Substitution series in a nanobody against a YgiT-type zinc finger protein

Target, a YgiT-type zinc finger domain-containing protein from the Terrabacteria group: MKTCPLCGGELEEKIVTHPQEYKGKIIILENVPAELCRQCGEVLLRPDILERVQEVVWSEVAPKRTASVPVYDLAQL

Starting binder, a 115-residue nanobody (VHH): QLQLVESGGGLVQAGGSMRLSCAASRNIELLEMGWHRQAPGKQRELVAKILIRRTAYADSVKGRFTISRDNTKNTVYLQMNSLKVEDTAVYYCAAIDFSTMKTYWGQGTQVTVSS

Folding the sequences together gives this model.
Amino acid sequence: MKTCPLCGGELEEKIVTHPQEYKGKIIILENVPAELCRQCGEVLLRPDILERVQEVVWSEVAPKRTASVPVYDLAQL
Amino acid sequence: QLQLVESGGGLVQAGGSMRLSCAASRNIELLEMGWHRQAPGKQRELVAKILIRRTAYADSVKGRFTISRDNTKNTVYLQMNSLKVEDTAVYYCAAIDFSTMKTYWGQGTQVTVSS
Repeated sequence: MKTCPLCGGELEEKIVTHPQEYKGKIIILENVPAELCRQCGEVLLRPDILERVQEVVWSEVAPKRTASVPVYDLAQL
Repeated sequence: QLQLVESGGGLVQAGGSMRLSCAASRNIELLEMGWHRQAPGKQRELVAKILIRRTAYADSVKGRFTISRDNTKNTVYLQMNSLKVEDTAVYYCAAIDFSTMKTYWGQGTQVTVSS
């Protein structure tokens, strides 16, 4: 995978922290091997990595740790 | 960016069978595809989902419904057998793209099971 299938930009391989929304919840996946598009910023996951993400979100295994994130309601600003 | 169009719904007698189809406007091979349903006055619930080589089903449909897909036709199917009146609902096709965190929904197709 050398070019982004969405915009045609150059892909670079990186280990990223990937936020993932699933069933209305946001989880954070750390140490994710991914291809990042230098042009549009899309994060592309290989099928083998996607299968590992599938195990996390389909089995709903409890995380070993959690993080606090700020939440803003733009309608209240 | 991704359009989903359901078809195949209609009226069927209890005990009968029906197959729903969901045509996607582009490749679905790496998307989580699924079927949800919403009966009047009830919350929408997951019926079946498929990603890569795994499937999962709601307990209420296990053994009766089968999700499948044909990646060459960009189409997902729901084979519904041994239908019950309680299966009456609007059935929605859904796709989740984990790379973009986007979820896509079809417009729904009505399934009515008469006794």

The site on the target combines a helical stretch (P47, L50, E51, V53, Q54, E55, V57, W58) with strand residues (H18 to Y22 and E42 to L44) and nearby loop residues such as L6, K23 and L45. The starting binder meets the helix with CDR1 and CDR2, while CDR3 reaches both the helix and the strands. Residues are numbered sequentially along each chain, with no antibody numbering scheme applied.

All structures and outcomes here are computed predictions, and no binding has been measured. Each mutant is built on the baseline, meaning the best design up to that point, and every substitution is in the binder.

1. If R54→W goes ahead in CDR2, the baseline is predicted to remain the better binder. Binder R54 lies against target Q54 and W58, whereas the tryptophan mutant cannot be placed reliably on the target. A long, flexible, charged side chain may suit this exposed part of the helix better than a rigid indole does. The baseline keeps R54.

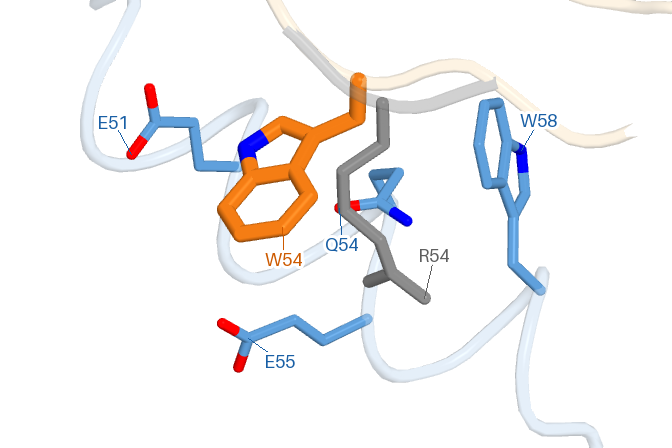
R54→W beside target E51, Q54, E55 and W58, with the old side chain in gray, the new one in orange and the target's residues in blue. Here and below, any dashes link polar atoms that lie close in one sampled model; a bond that most other predictions lack is treated as absent in the text.

2. When S99→G is introduced into CDR3 of the baseline, predicted binding holds steady. Binder S99 hydrogen-bonds to the backbone of target V43, and glycine, lacking the hydroxyl, only grazes target H18, E42 and V43. The serine's bond seems either to be worth little or to be offset by the backbone freedom of glycine. The baseline is unchanged.

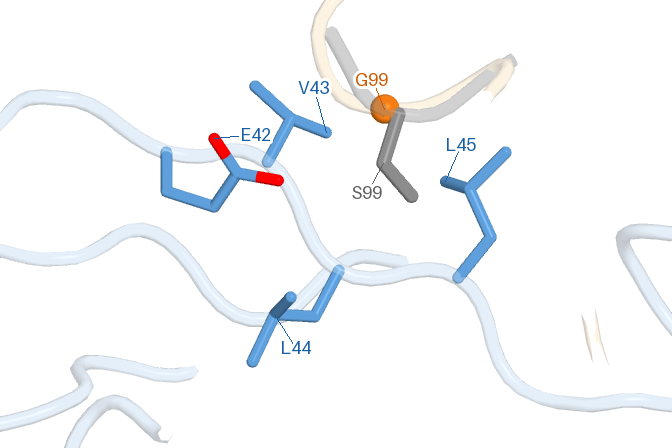
S99→G with target E42, V43, L44 and L45.

3. Following I52→V in CDR2, the modelled complex shows impaired binding. Binder I52 rests on target P47, L50 and E51 near the start of the helix, and with valine the binding geometry becomes uncertain. Valine keeps the β-branch but is one carbon shorter, so it may not reach far enough to cover this patch. The substitution is dropped.

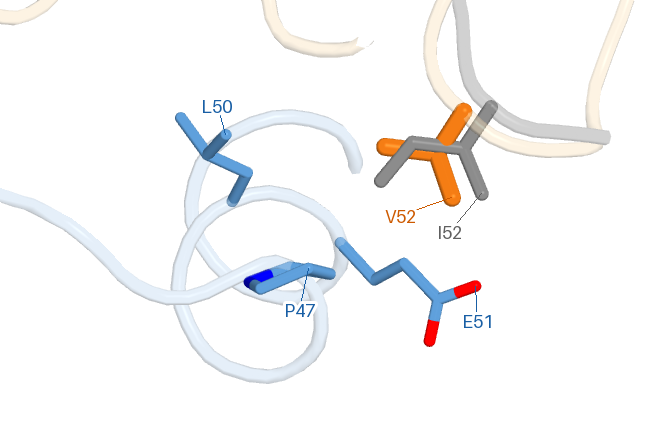
I52→V next to target P47, L50 and E51.

4. Taken on its own, F98→I in CDR3 appears to strongly disfavor binding in the prediction. Binder F98 sits among target Q20, Y22, L50, V53 and V57, where strand meets helix, and its backbone hydrogen-bonds to target H18. No dependable arrangement emerges for the mutant. Since isoleucine is also hydrophobic, the loss suggests that this pocket needs the size and flat shape of the ring. F98 stays.

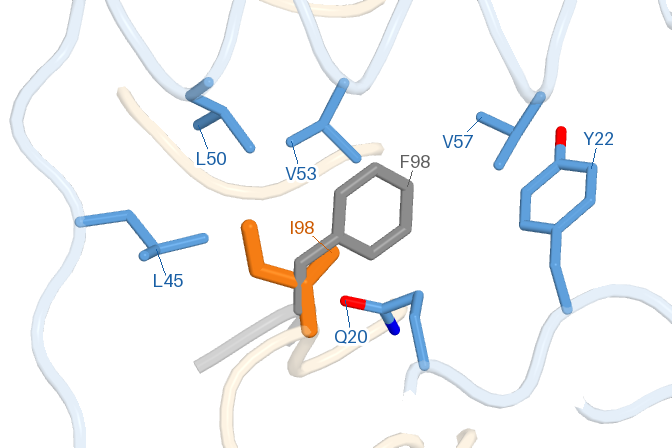
F98→I laid onto the earlier design's pose, among target Q20, Y22, L45, L50, V53 and V57.

5. If F98→S goes ahead, the baseline is expected to be the better binder by a wide margin. Serine removes the ring that spans target Y22 and the aliphatic side chains of the helix, and the mutant's position on the target is unresolved. A small polar group would probably leave this largely nonpolar pocket unfilled. The mutant is set aside.

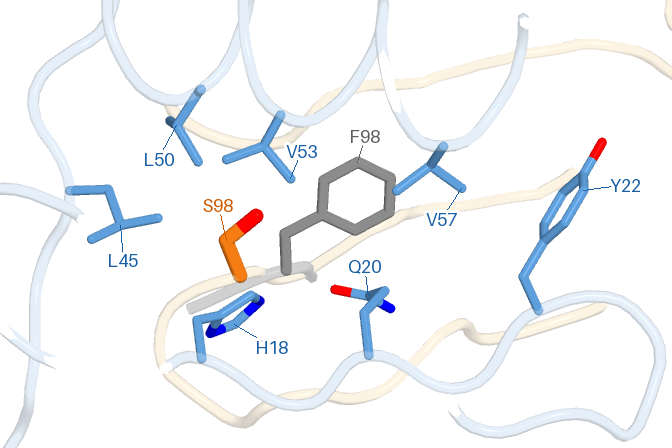
F98→S with target H18, Q20, Y22, L45, L50, V53 and V57.

6. When T100→S is introduced into CDR3, computed binding stays about level. Threonine and serine both make only glancing contact with target E42. The substitution keeps the hydroxyl and removes a methyl group that apparently contributes little in this baseline. T100 is retained.

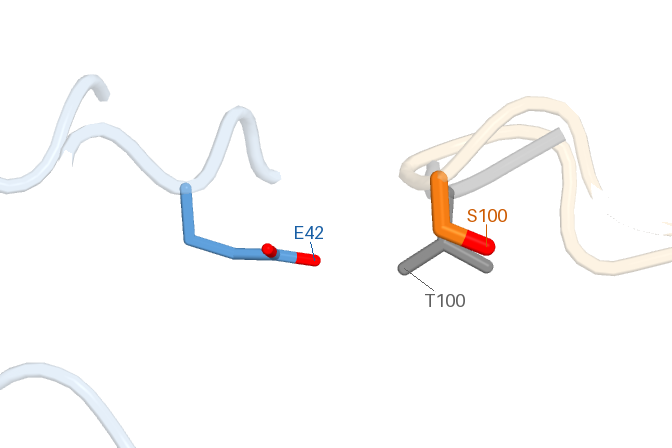
T100→S near target E42.

7. Following E29→D in CDR1 together with R54→S in CDR2, the complex shows severely impaired predicted binding. Binder E29 has no consistent target contact, while R54 leans on target Q54 and W58. The double mutant gives no trustworthy placement. Losing the long arginine side chain is the likelier cause, in line with mutant 1, but neither substitution is tested alone. Both are dropped.

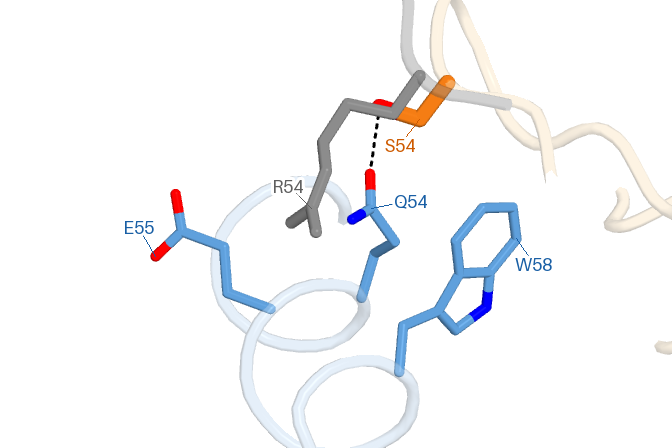
R54→S beside target Q54, E55 and W58.

8. On its own, R53→Y in CDR2 is predicted to weigh heavily against binding. Binder R53 forms a salt bridge with target E51 on the helix. Neutral tyrosine cannot reproduce that charge pair, and the mutant has no well-defined bound position. The bridge may therefore help hold CDR2 in register. The baseline keeps R53.

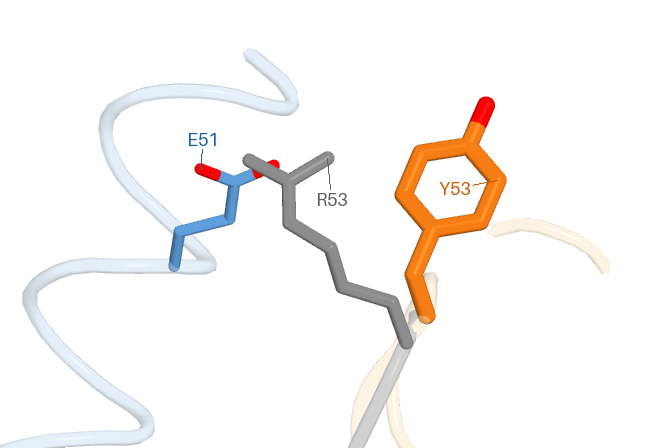
R53→Y with target E51.

9. If I50→M in CDR2 and S99→F in CDR3 go ahead together, the baseline is predicted to stay the better binder. Binder I50 only brushes target W58, and S99 hydrogen-bonds to the backbone of target V43. The mutant's contacts cannot be read with confidence. Phenylalanine may crowd the target strands, or methionine may alter the packing beneath CDR2, and this pair cannot separate the two. Neither is kept.

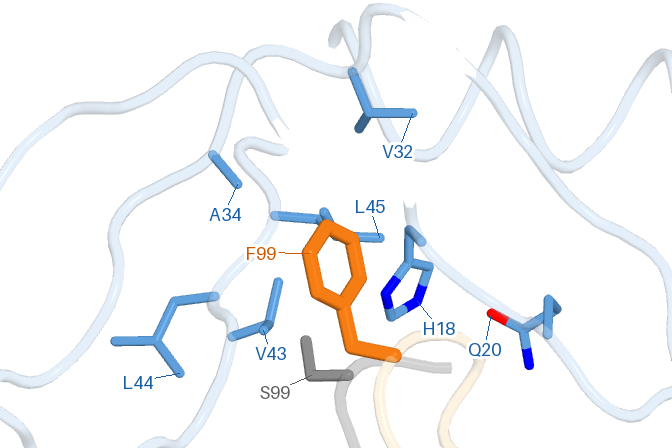
S99→F laid onto the earlier design's pose, near target H18, Q20, V43, L44 and L45.

10. When R54→M is introduced into the baseline, predicted binding declines sharply. Methionine is long and flexible, so it could in principle lie along target Q54 and W58 as arginine does, yet no reliable complex results. Tryptophan, serine and methionine all lack the charged guanidinium group, which suggests that nonpolar contact alone is not enough here. R54 stays.

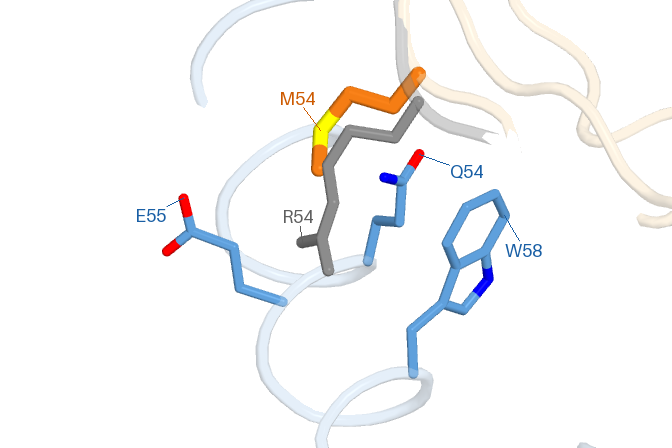
R54→M alongside target Q54, E55 and W58.

11. Following I50→F in CDR2, the modelled complex shows greatly impaired binding. Binder I50 has only marginal contact with target W58, and the mutant's placement is uncertain, so the contacts do not explain a loss this large. One possibility is that isoleucine supports the shape of CDR2 from within the nanobody. The substitution is dropped.

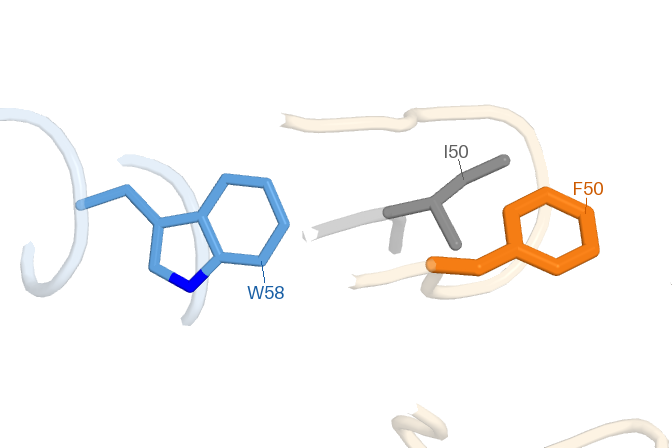
I50→F near target W58.

12. Taken alone, L30→D in CDR1 appears to disfavor binding in the model. Binder L30 covers target P47 and L50, and the aspartate mutant finds no settled position. A carboxylate is costly to strip of water, and these nonpolar target side chains offer it no partner, which plausibly accounts for the decline. L30 is retained.

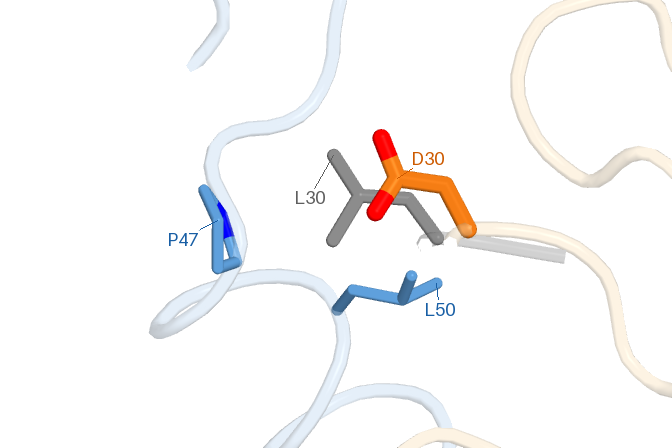
L30→D next to target P47 and L50.

13. If I52→L in CDR2 and S99→G in CDR3 go ahead together, the baseline is predicted to be outperformed. Binder L52 keeps the isoleucine's contacts with target L50 and E51 but gives up target P47, as does binder L30. At binder position 99, the serine's bond to the backbone of target V43 gives way to one between the glycine backbone and target H18. Binder R54 also gains a salt bridge with target E55. Because S99→G alone is neutral in mutant 2, the gain probably comes from leucine or from the combination. Leucine keeps the bulk that valine lacks but branches farther out, which may let CDR2 settle differently on the helix. This mutant becomes the baseline.

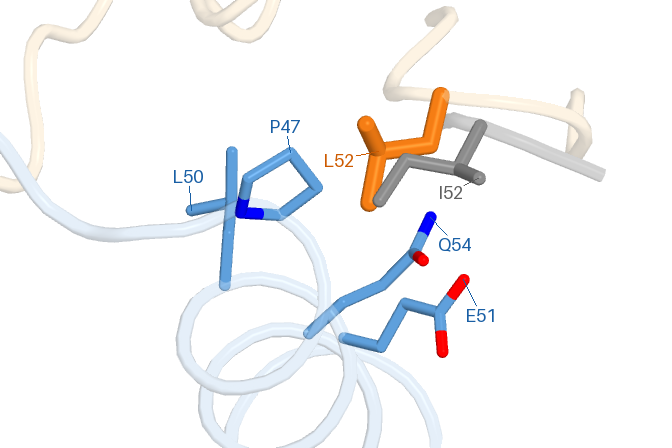
I52→L with target P47, L50, E51 and Q54.

14. When I50→S in CDR2 and F98→R in CDR3 are introduced into the new baseline, computed binding falls steeply. Binder I50 lies at the fringe of target W58, while F98 fills the pocket lined by target Q20, Y22, L50, V53 and V57. The mutant cannot be positioned with any certainty. A charge in that pocket is probably unfavorable, but single substitutions at each position already give large losses, so either could be responsible. Neither is kept.

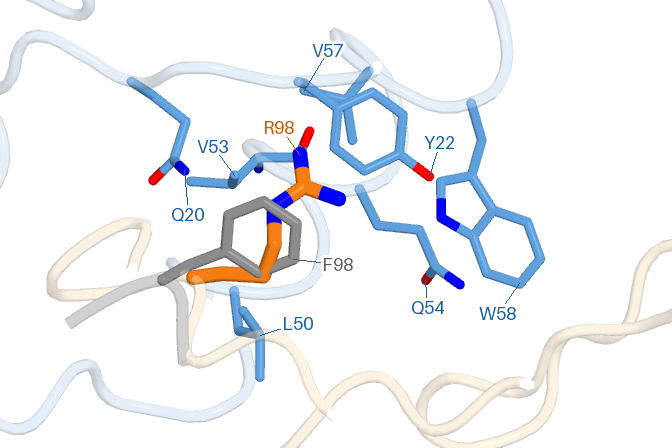
F98→R laid onto the earlier design's pose, among target Q20, Y22, L50, V53, Q54, V57 and W58.

15. Following M101→G in CDR3, the complex shows improved predicted binding. In the baseline, binder M101 lies against target H18 and P19, whereas glycine only skims target H18, P19 and Q20. Elsewhere, binder K49 no longer sits close to the like-charged target K23. Reduced contact does not itself explain a gain. Glycine may let CDR3 adopt a less strained conformation, and the eased repulsion may contribute. G101 is carried into the baseline.

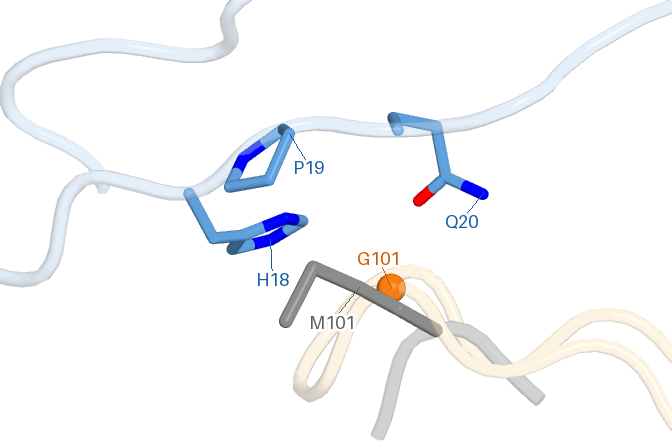
M101→G beside target H18, P19 and Q20.

16. Taken on its own in the current baseline, F98→I is predicted to strongly disfavor binding. Isoleucine still contacts target Y22, L50, V53 and V57 and adds target Q54, but it loses the packing against target Q20, and its backbone hydrogen bond moves from target H18 to Q20. The effects spread across the interface. Binder R26 loses its salt bridge with target E42, binder L51 leaves target L50, binder T100 leaves target V43, and binder K49 again approaches target K23. Binder L30 regains target P47 and binder R54 pairs with target E60, evidently without compensating. As in mutant 4, the ring's shape seems to matter, perhaps because it sets how the whole nanobody sits. F98 stays.

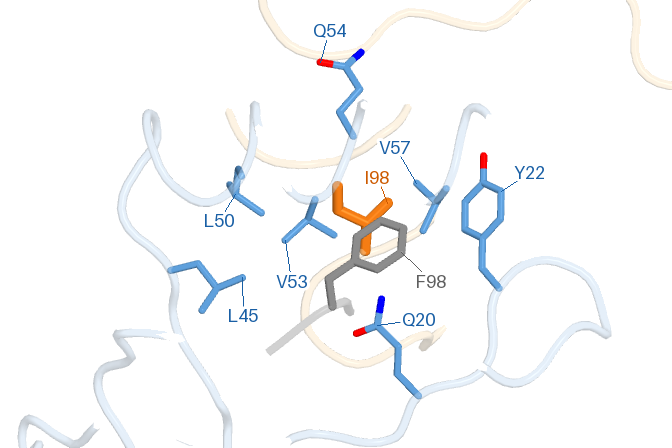
F98→I with target Q20, Y22, L45, L50, V53, Q54 and V57.

17. If K49→F in CDR2 and G99→E in CDR3 go ahead together, the baseline is expected to be much the better binder. Binder K49 hydrogen-bonds to target Y22 and lies along target W58, and the G99 backbone bonds to target H18. The mutant yields no credible bound geometry. Phenylalanine cannot make the lysine's hydrogen bond, and glutamate would bring bulk and negative charge near target E42. Either or both may drive the loss, and both are dropped.

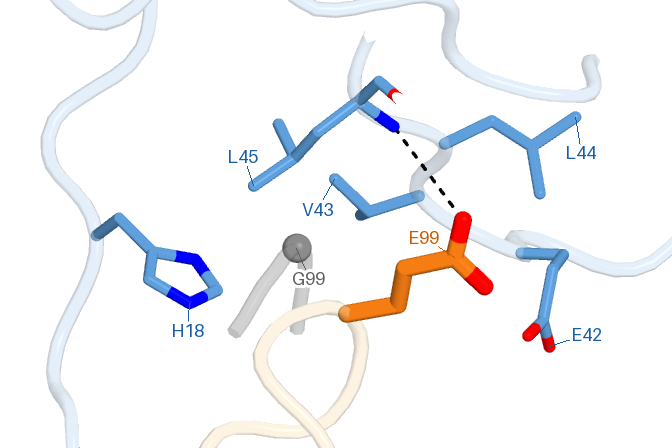
G99→E near target H18, E42, V43, L44 and L45.

18. When D97→N is introduced into CDR3 of the baseline, predicted binding improves. Binder D97 holds a negative charge close to target E42. Asparagine is nearly the same size but neutral, and it hydrogen-bonds both to target E42 and to the backbone of target V43. Exchanging a repulsion for hydrogen bonds is the likely reason for the gain, which comes even though binder K49 is back near target K23. This mutant becomes the baseline.

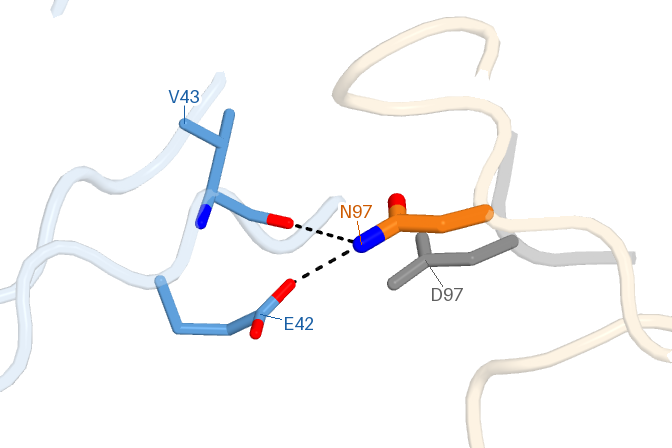
D97→N with target E42 and V43.

The best design of the series is mutant 18, which carries I52→L, D97→N, S99→G and M101→G. It is predicted to bind far better than the starting design, and its interface is modelled with confidence.

Final binder: QLQLVESGGGLVQAGGSMRLSCAASRNIELLEMGWHRQAPGKQRELVAKILLRRTAYADSVKGRFTISRDNTKNTVYLQMNSLKVEDTAVYYCAAINFGTGKTYWGQGTQVTVSS

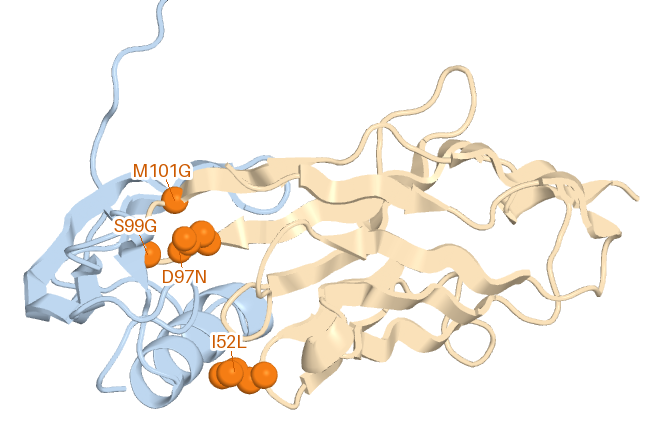
The whole final complex, with the target in pale blue, the binder in pale orange and the side chains that differ from the start as orange spheres.

For this target, the predictions favor an interface built around phenylalanine at binder position 98, with its ring among target Q20, Y22, L50, V53 and V57 and its backbone bonded to target H18. The surrounding CDR3 positions do best with small or neutral polar residues. Asparagine at 97 suits target E42 and the V43 backbone, glycine or serine fits at 99, threonine or serine is tolerated at 100, and glycine is preferred to methionine at 101.

Along the target helix, the predictions favor nonpolar cover flanked by positive charge. Binder L30 and L52 lie against target L50, and binder R53 and R54 pair with target E51 and E55, respectively. Binder E32 and K49 hydrogen-bond to target Y22 and, with binder L51 and A56, surround target W58, although no mutant isolates their contributions. Isoleucine is best kept at binder position 50 despite its minimal contact with the target.

The predictions disfavor exchanging the ring of binder F98 for an aliphatic or polar side chain, replacing binder R53 or R54 with a neutral residue, shortening binder position 52 to valine, and placing aspartate at binder position 30 or 97. Bulky or acidic residues at binder position 99 also look risky, though that evidence comes only from double mutants.